# A nanobody against an AraC/XylS-type domain from Budvicia aquatica

The target is an AraC/XylS-type helix-turn-helix domain-containing protein from Budvicia aquatica, and the binder is a nanobody.

Target sequence: MLMICEHAITERDKNANVDDESIITIHTEIVSNLVGWINENLELPINISMIARKSGYSRWHFQRIFKHVTGQSLALYIRRQRLYKAAWELRHSRFNITDIAYKYQFDSQQSFWRAFRKEFSITPSMYRKIINYNKNS

Starting nanobody: QVKLQESGGGLVQPGESLTLSCAVSVRLSSLAFTGWYRQAPGKQREMVASIDNEGGTKYLDSVKGRFTVSRDNTKNTVKLQMNSLKPEDTAIYYCNAVRLSPGYAEDYWGQGTQVTVSS

Backbone model:
């Protein structure tokens, strides 16, 4: 039986069914390997069908496994990791914000701004300005 | 709260070396970036070296090849090895950490340590 709750790895299930533990371990290993691949490929288009194929599961089934193991959807995970890399670039490069957005596969500067603000509660432009102000003033 | 404490600053002669250390009050893996900035009198604070959780680094061009940033996750410290020091390196050096979390993006700074390279 696959775990349904994100907290099912807690102490409550120490006597859990051995088959359930084996399934969780297999899924955790599969997801861990694919997370590594995802993080090495954030600047390229990520084909979710190819990721699912590498996992040995259908696209739909893999996305549910991923969410069960990590607590977040595959799409949200990828977007979140891209936003973290973009934050690095905002701080450490002089690339314009539009170029950073496209580098990490956002469709537009506007979609990047919305995603960044939703994730970090600050716009990319303000984030860059605040960091430079604190460093340079 | 993330607390950062620098050490290792001092007065040195040109060509000498110093190692700065920054003790971090949380696990380094919980921080997106850590690094070192400096500010000379009358000048703007500038990035000297930064390091991410994957070991990727970025350096100010004028220190590249002379300075090395590193992390020790077991000791929760960030270090800056400064070799071949020049009078132009004289500044207050600040440790920096960046935490990025859902709903939260924040910089943390140490109080700074003075590095003086005599001319």
């Amino acid at each position: 039986m696959l775990m349904i709750c994100e907290h099912a790895i807690t102490e409550r299930d120490k006597n859990a069914n051995v088959d359930d533990e084996s399934i969780i371990t297999i899924h955790t290993e599969i997801v861990s390997n694919l997370v590594g691949w995802i993080n090495e490929n954030l600047e390229l288009p990520i084909n979710i069908s190819m990721i699912a194929r590498k996992s040995g599961y259908s696209r739909w089934h893999f996305q549910r496994i991923f969410k069960h193991v990590t607590g977040q959807s595959l799409a949200l995970y990828i977007r979140r990791q891209r936003l973290y890399k973009a934050a690095w670039e905002l701080r450490h490069s002089r690339f314009n914000i539009t170029d950073i957005a496209y580098k990490y596969q956002f469709d537009s500067q506007q979609s990047f701004w919305r995603a960044f603000r939703k994730e970090f509660s600050i716009t990319p432009s303000m984030y860059r300005k605040i960091i430079n102000y604190n460093k340079n003033s | 709260q993330v607390k950062l404490q620098e050490s290792g600053g001092g007065l040195v002669q040109p060509g000498e070396s110093l190692t700065l250390s920054c003790a971090v009050s949380v696990r380094l893996s919980s921080l997106a970036f850590t690094g070192w900035y400096r500010q000379a009198p009358g000048k703007q604070r500038e990035m000297v070296a930064s390091i991410d959780n994957e070991g990727g680094t970025k350096y100010l061009d004028s220190v590249k090849g002379r300075f090395t940033v590193s992390r020790d996750n077991t000791k929760n410290t960030v270090k800056l090895q400064m070799n071949s020091l020049k009078p132009e390196d004289t500044a207050i050096y600040y440790c920096n950490a960046v935490r990025l979390s859902p709903g939260y993006a924040e910089d943390y700074w140490g109080q700074g340590t003075q590095v003086t390279v005599s001319s």

All structures and binding changes here are computed, with nothing measured. Residues are numbered sequentially along each chain, without an antibody numbering scheme.

The starting design sits on a largely helical surface. Its Phe33, in CDR1, rests against the target's Ala87, Trp88, Arg91 and His92. From CDR2, Ser50, Asp52 and Lys58 gather around target Trp88, while Ser50 also hydrogen-bonds to His92 and Glu54 forms a salt bridge with Lys85. In CDR3, Leu100 lies against target Tyr84 and Phe120, Ala105 meets Tyr127, Gly103 makes a backbone hydrogen bond with Glu119, and Asp107 pairs with Arg91.

Each variant is built on the best design so far, called the reference. All mutations are in the nanobody.

## CDR2 and the CDR3 loop

The bottom line on S50W, I51M and A105I is a prediction of much poorer binding. The variant has no reliable pose, so its contacts are unknown. Tryptophan may crowd the space Ser50 occupies beside target Trp88 and His92, and isoleucine adds bulk near Tyr127, but no single mutation can be blamed.

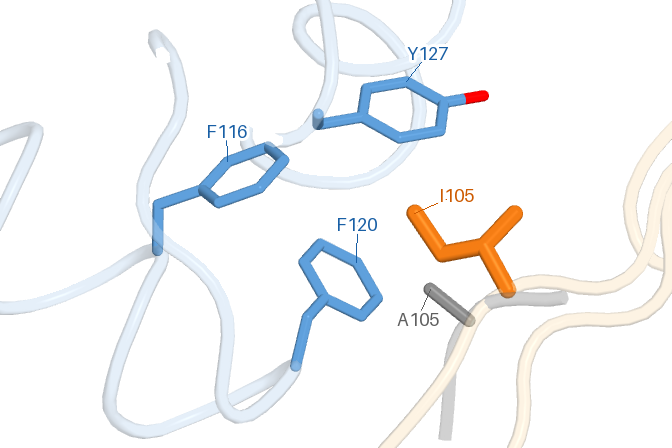
A105I near target Phe116, Phe120 and Tyr127, with the old side chain in gray, the new one in orange and target residues in blue. The close-ups each come from a single predicted structure, whose polar contacts are dashed; only those that persist from model to model count as bonds in the text.

When Y104R is modeled, the complex is stabilized, and this variant becomes the reference. Tyrosine and arginine both only graze target Glu119 and Phe120, so the contacts do not explain the gain.

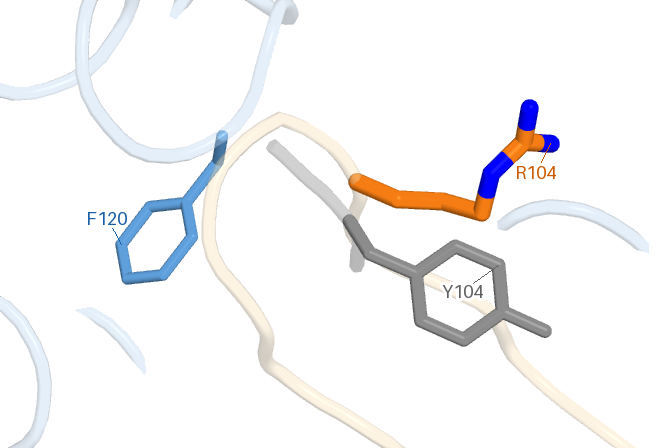
Y104R beside target Phe120.

Relative to the reference, D52A, V98M and Y108R make the predicted interaction weaker. Ala52 still meets target Trp88, and position 108 has no consistent partner before or after. Met98 reaches Tyr127, which valine hardly touches, but the binder's Ala105 loses its packing there and Phe33 loses target Ala87. The longer methionine may be displacing its neighbors.

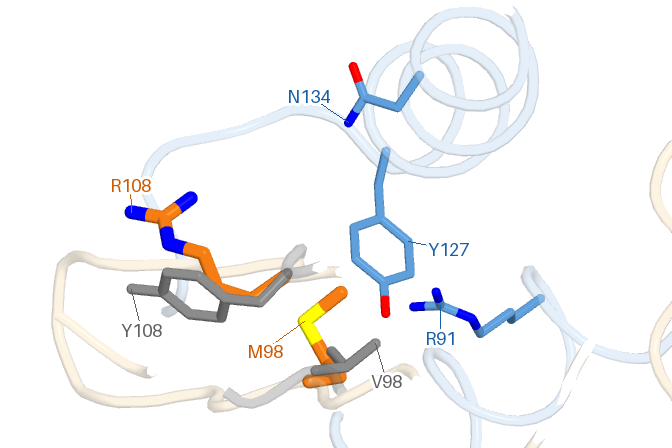
V98M and Y108R with target Arg91, Tyr127 and Asn134.

With D52R alone, the binder is predicted to grip the target about as well as before, so the reference stays. Arginine lies against target Trp88, as aspartate does, but brings a positive charge near Lys85. Any extra packing may be offset by that repulsion.

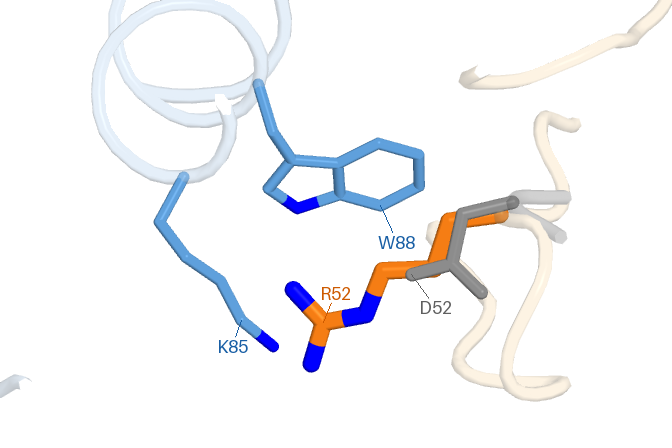
D52R beside target Lys85 and Trp88.

For N96D, the predicted result is far poorer binding. Asn96 only brushes target Arg91, and the variant yields no dependable pose. An acid near an arginine looks attractive, but the binder's Asp107 already pairs with Arg91. A second negative charge could disturb that arrangement or the base of CDR3.

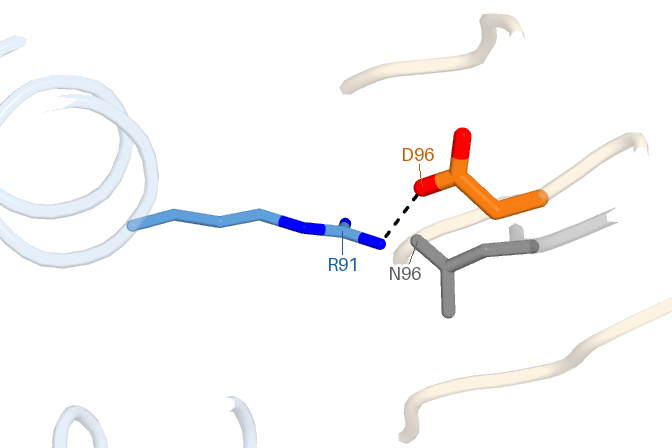
N96D near target Arg91.

Modeling L100F, S101R and R104D together destabilizes the complex. Phe100 keeps target Tyr84 and Phe120 and picks up Ala87, but gives up the Tyr127 contact that leucine makes in the reference. Positions 101 and 104 remain peripheral. A poorer fit of the ring, or an acid near target Glu119, could contribute.

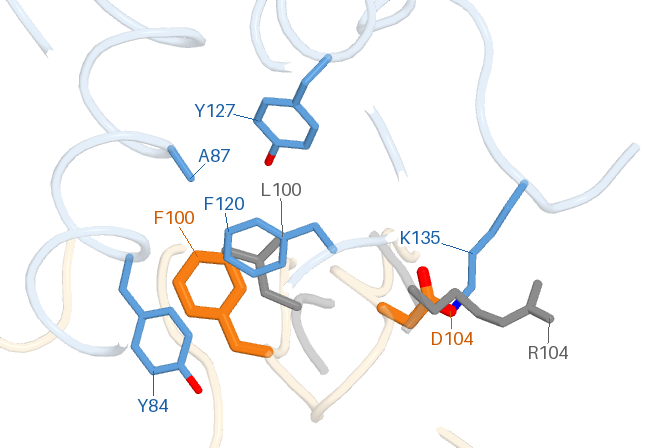
L100F and R104D with target Tyr84, Ala87, Phe120, Tyr127 and Lys135.

## Around target Trp88 and Arg91

Compared with the reference, F33W, D52R and S101K make the computed interaction stronger, and all three are carried forward. Trp33 covers the same target residues as phenylalanine, Ala87, Trp88, Arg91 and His92, and the binder's Leu100 now reaches Ala87. Arg52 again sits by Trp88 and Lys85, while Lys101, like serine, only skims Glu119 and Phe120. Since D52R alone is neutral, the larger ring at 33 is a plausible source of the gain, though the lysine or the combination may matter.

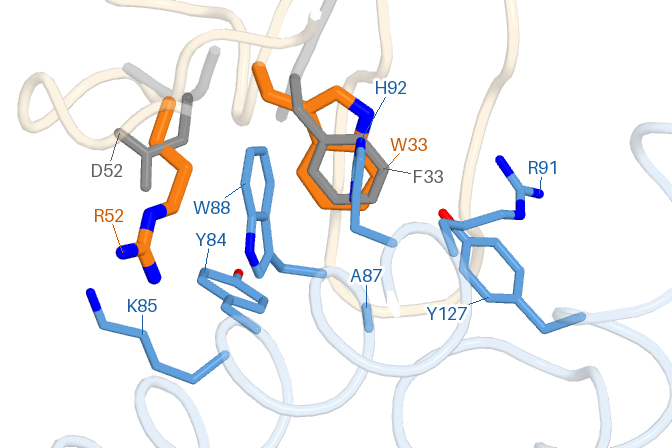
F33W and D52R with target residues including Lys85, Ala87, Trp88, Arg91 and His92.

With W33M, R52F and G103I, the binder is expected to hold the target far less well, and no credible pose emerges. Methionine removes the broad ring at 33, and phenylalanine replaces the arginine beside target Trp88. Isoleucine constrains the backbone where Gly103 hydrogen-bonds to target Glu119 and Ser121. Their separate effects are unknown.

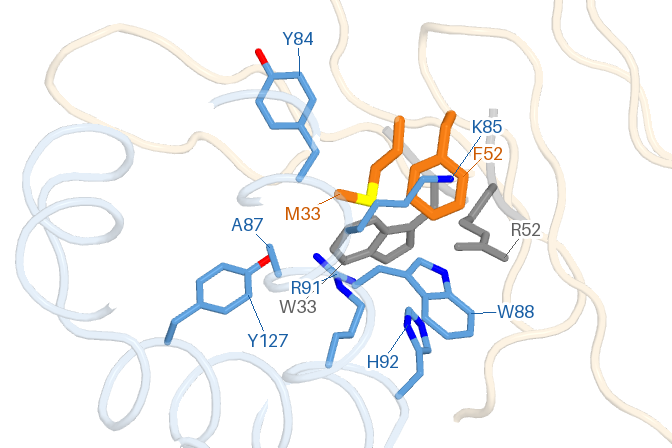
W33M and R52F with target residues including Lys85, Trp88, Arg91 and His92.

The verdict on T57Q is that predicted binding is essentially unaffected, and it is not adopted here. Threonine has only a fleeting contact with target Trp88 and glutamine has no steady one, as expected of a position at the rim.

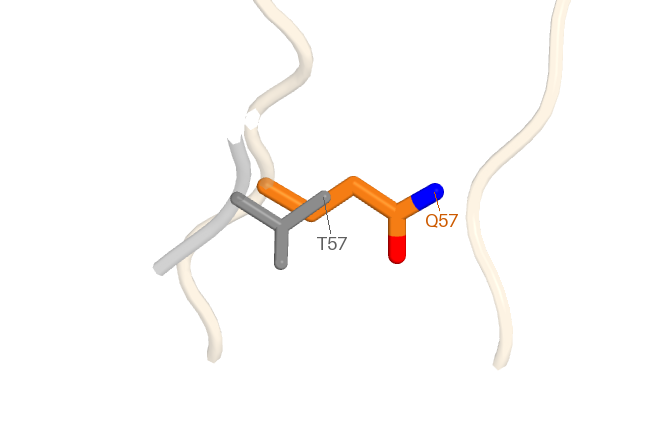
T57Q, with no target residue close enough to be drawn.

When I51L and D107N are modeled, the complex is greatly destabilized. Position 51 stays marginal to target Trp88. Asn107 loses the salt bridge to Arg91 and instead hydrogen-bonds to the backbone of target Ile131. The binder's Arg104 gains a backbone bond to Glu119, while Leu100 slips off Ala87. The lost charge pair is the likeliest cause, although D107N is not tested alone.

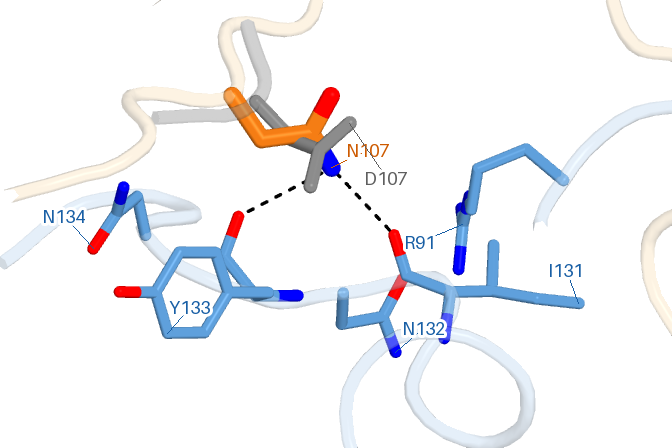
D107N with target Arg91 and the stretch from Ile131 to Asn134.

Against the reference, W33F and G103D make the predicted interaction much weaker, leaving no trustworthy pose. Phenylalanine at 33 docks well in earlier designs, so suspicion falls on Asp103. It would restrict a backbone that bonds to target Glu119 and Ser121, and put an acid near that glutamate.

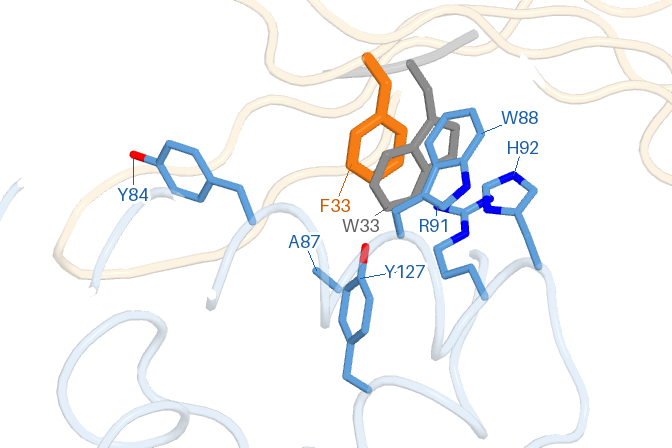
W33F with target residues including Ala87, Trp88, Arg91 and His92.

With R52H, the modeled grip is about the same, and Arg52 is retained. Histidine keeps the contact with target Trp88 and removes the like-charge pairing with Lys85, though the binder's Leu100 loses Ala87. Aspartate, arginine and histidine all perform similarly here, suggesting that charge at 52 matters little.

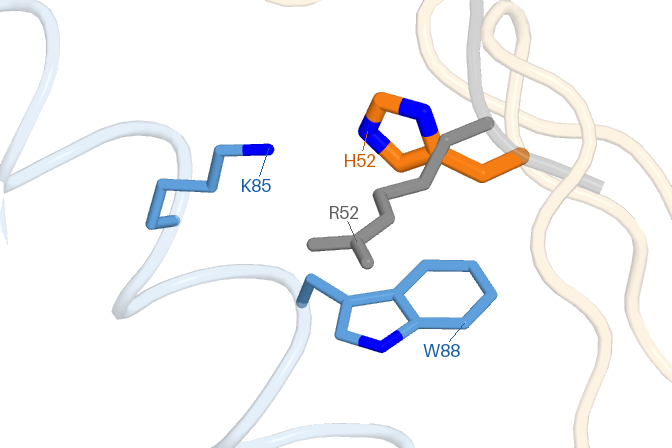
R52H beside target Lys85 and Trp88.

## The CDR2 strands and the CDR3 edge

The bottom line on S50G is much poorer predicted binding, with no well-defined pose. Glycine removes the side chain that nestles against target Trp88 and His92, where serine also makes a hydrogen bond, and it may loosen the strand. This lone mutation shows that even a small residue can be important.

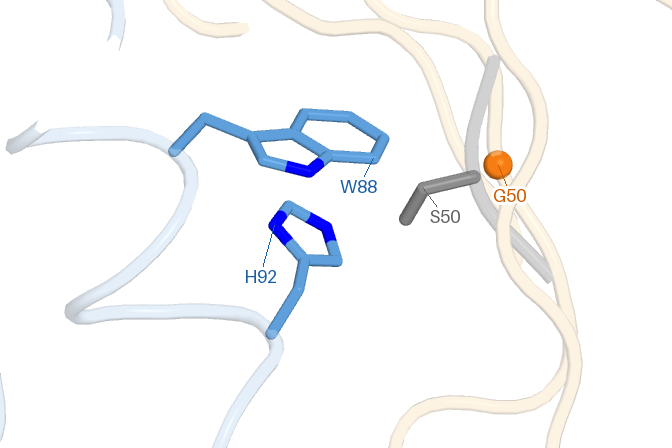
S50G beside target Trp88 and His92, with the variant laid onto the earlier design's pose.

When S50L, T57Y and L100Y are modeled, the complex is severely destabilized and its pose is uncertain. Leucine at 50 offers no hydroxyl to target His92, Tyr57 adds bulk at the rim, and Tyr100 brings a polar-tipped ring toward target Tyr84, Ala87 and Phe120. The causes cannot be separated, but every variant replacing Ser50 fares badly, consistent with a snug, polar site.

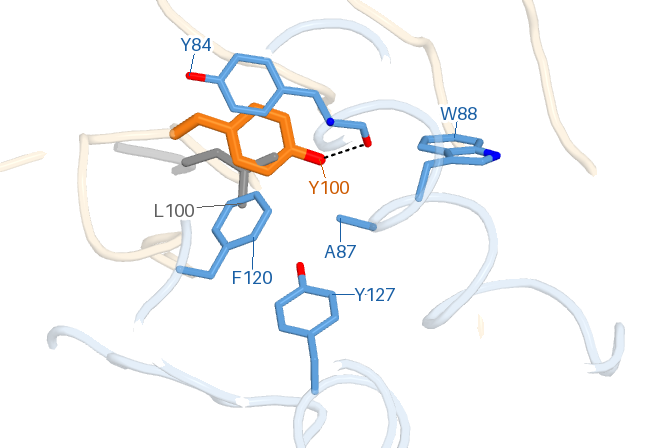
L100Y with target Tyr84, Ala87, Trp88, Phe120 and Tyr127.

Relative to the reference, T57Q and R104S make the predicted interaction stronger, and both are kept. Position 57 lightly touches target Trp88 before and after, as position 104 does Glu119 and Phe120. T57Q alone is neutral, which points to Ser104 or the pairing of the two. The contacts offer no explanation, though an effect on loop shape is possible.

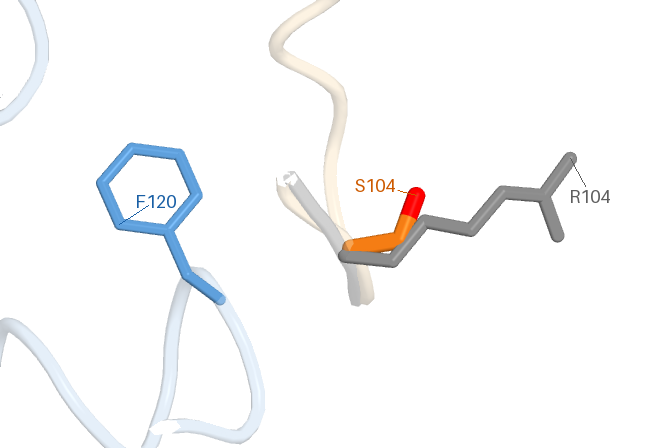
R104S beside target Phe120.

## The final design

This last variant is the best overall and is predicted to bind far better than the start, with a confidently modeled interface. It carries F33W, D52R, T57Q, S101K and Y104S.

Final nanobody: QVKLQESGGGLVQPGESLTLSCAVSVRLSSLAWTGWYRQAPGKQREMVASIRNEGGQKYLDSVKGRFTVSRDNTKNTVKLQMNSLKPEDTAIYYCNAVRLKPGSAEDYWGQGTQVTVSS

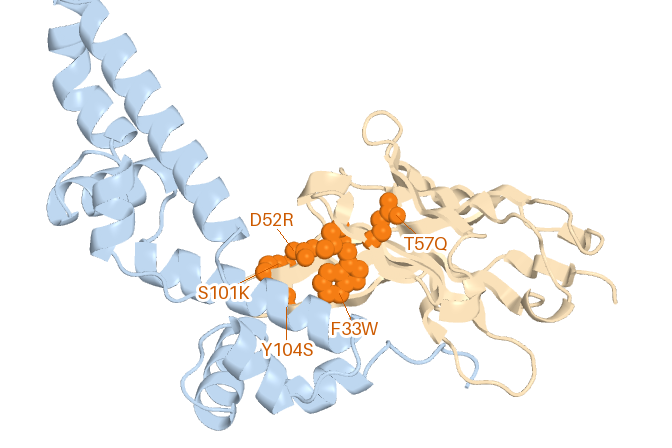
The final complex, with the target in pale blue, the binder in pale orange and side chains that differ from the start as orange spheres.

## What the predictions favor

On the target's Ala87, Trp88, Arg91 and His92, the predictions favor a broad aromatic at binder position 33, tryptophan in the best design, and a small hydrogen-bonding serine at 50. They also favor an acidic Asp107 opposite target Arg91. The salt bridge from Glu54 to target Lys85 is present at both start and finish, but is never tested.

In CDR3, the favored design keeps aliphatic Leu100 against target Tyr84, Ala87 and Phe120, Gly103 for backbone bonds to Glu119 and Ser121, and small Ala105 against Phe120 and Tyr127. These preferences are less certain because they rest on combined mutations. Binder positions 52 and 57 accept several polar side chains, and 104 does best as serine despite its slight contact.

The clearest mutations to avoid are glycine at 50 and aspartate at 96, each sharply reducing predicted binding on its own. Bulky residues at 50, aromatics at 100, replacing Gly103 and neutralizing Asp107 also appear only in variants predicted to bind worse.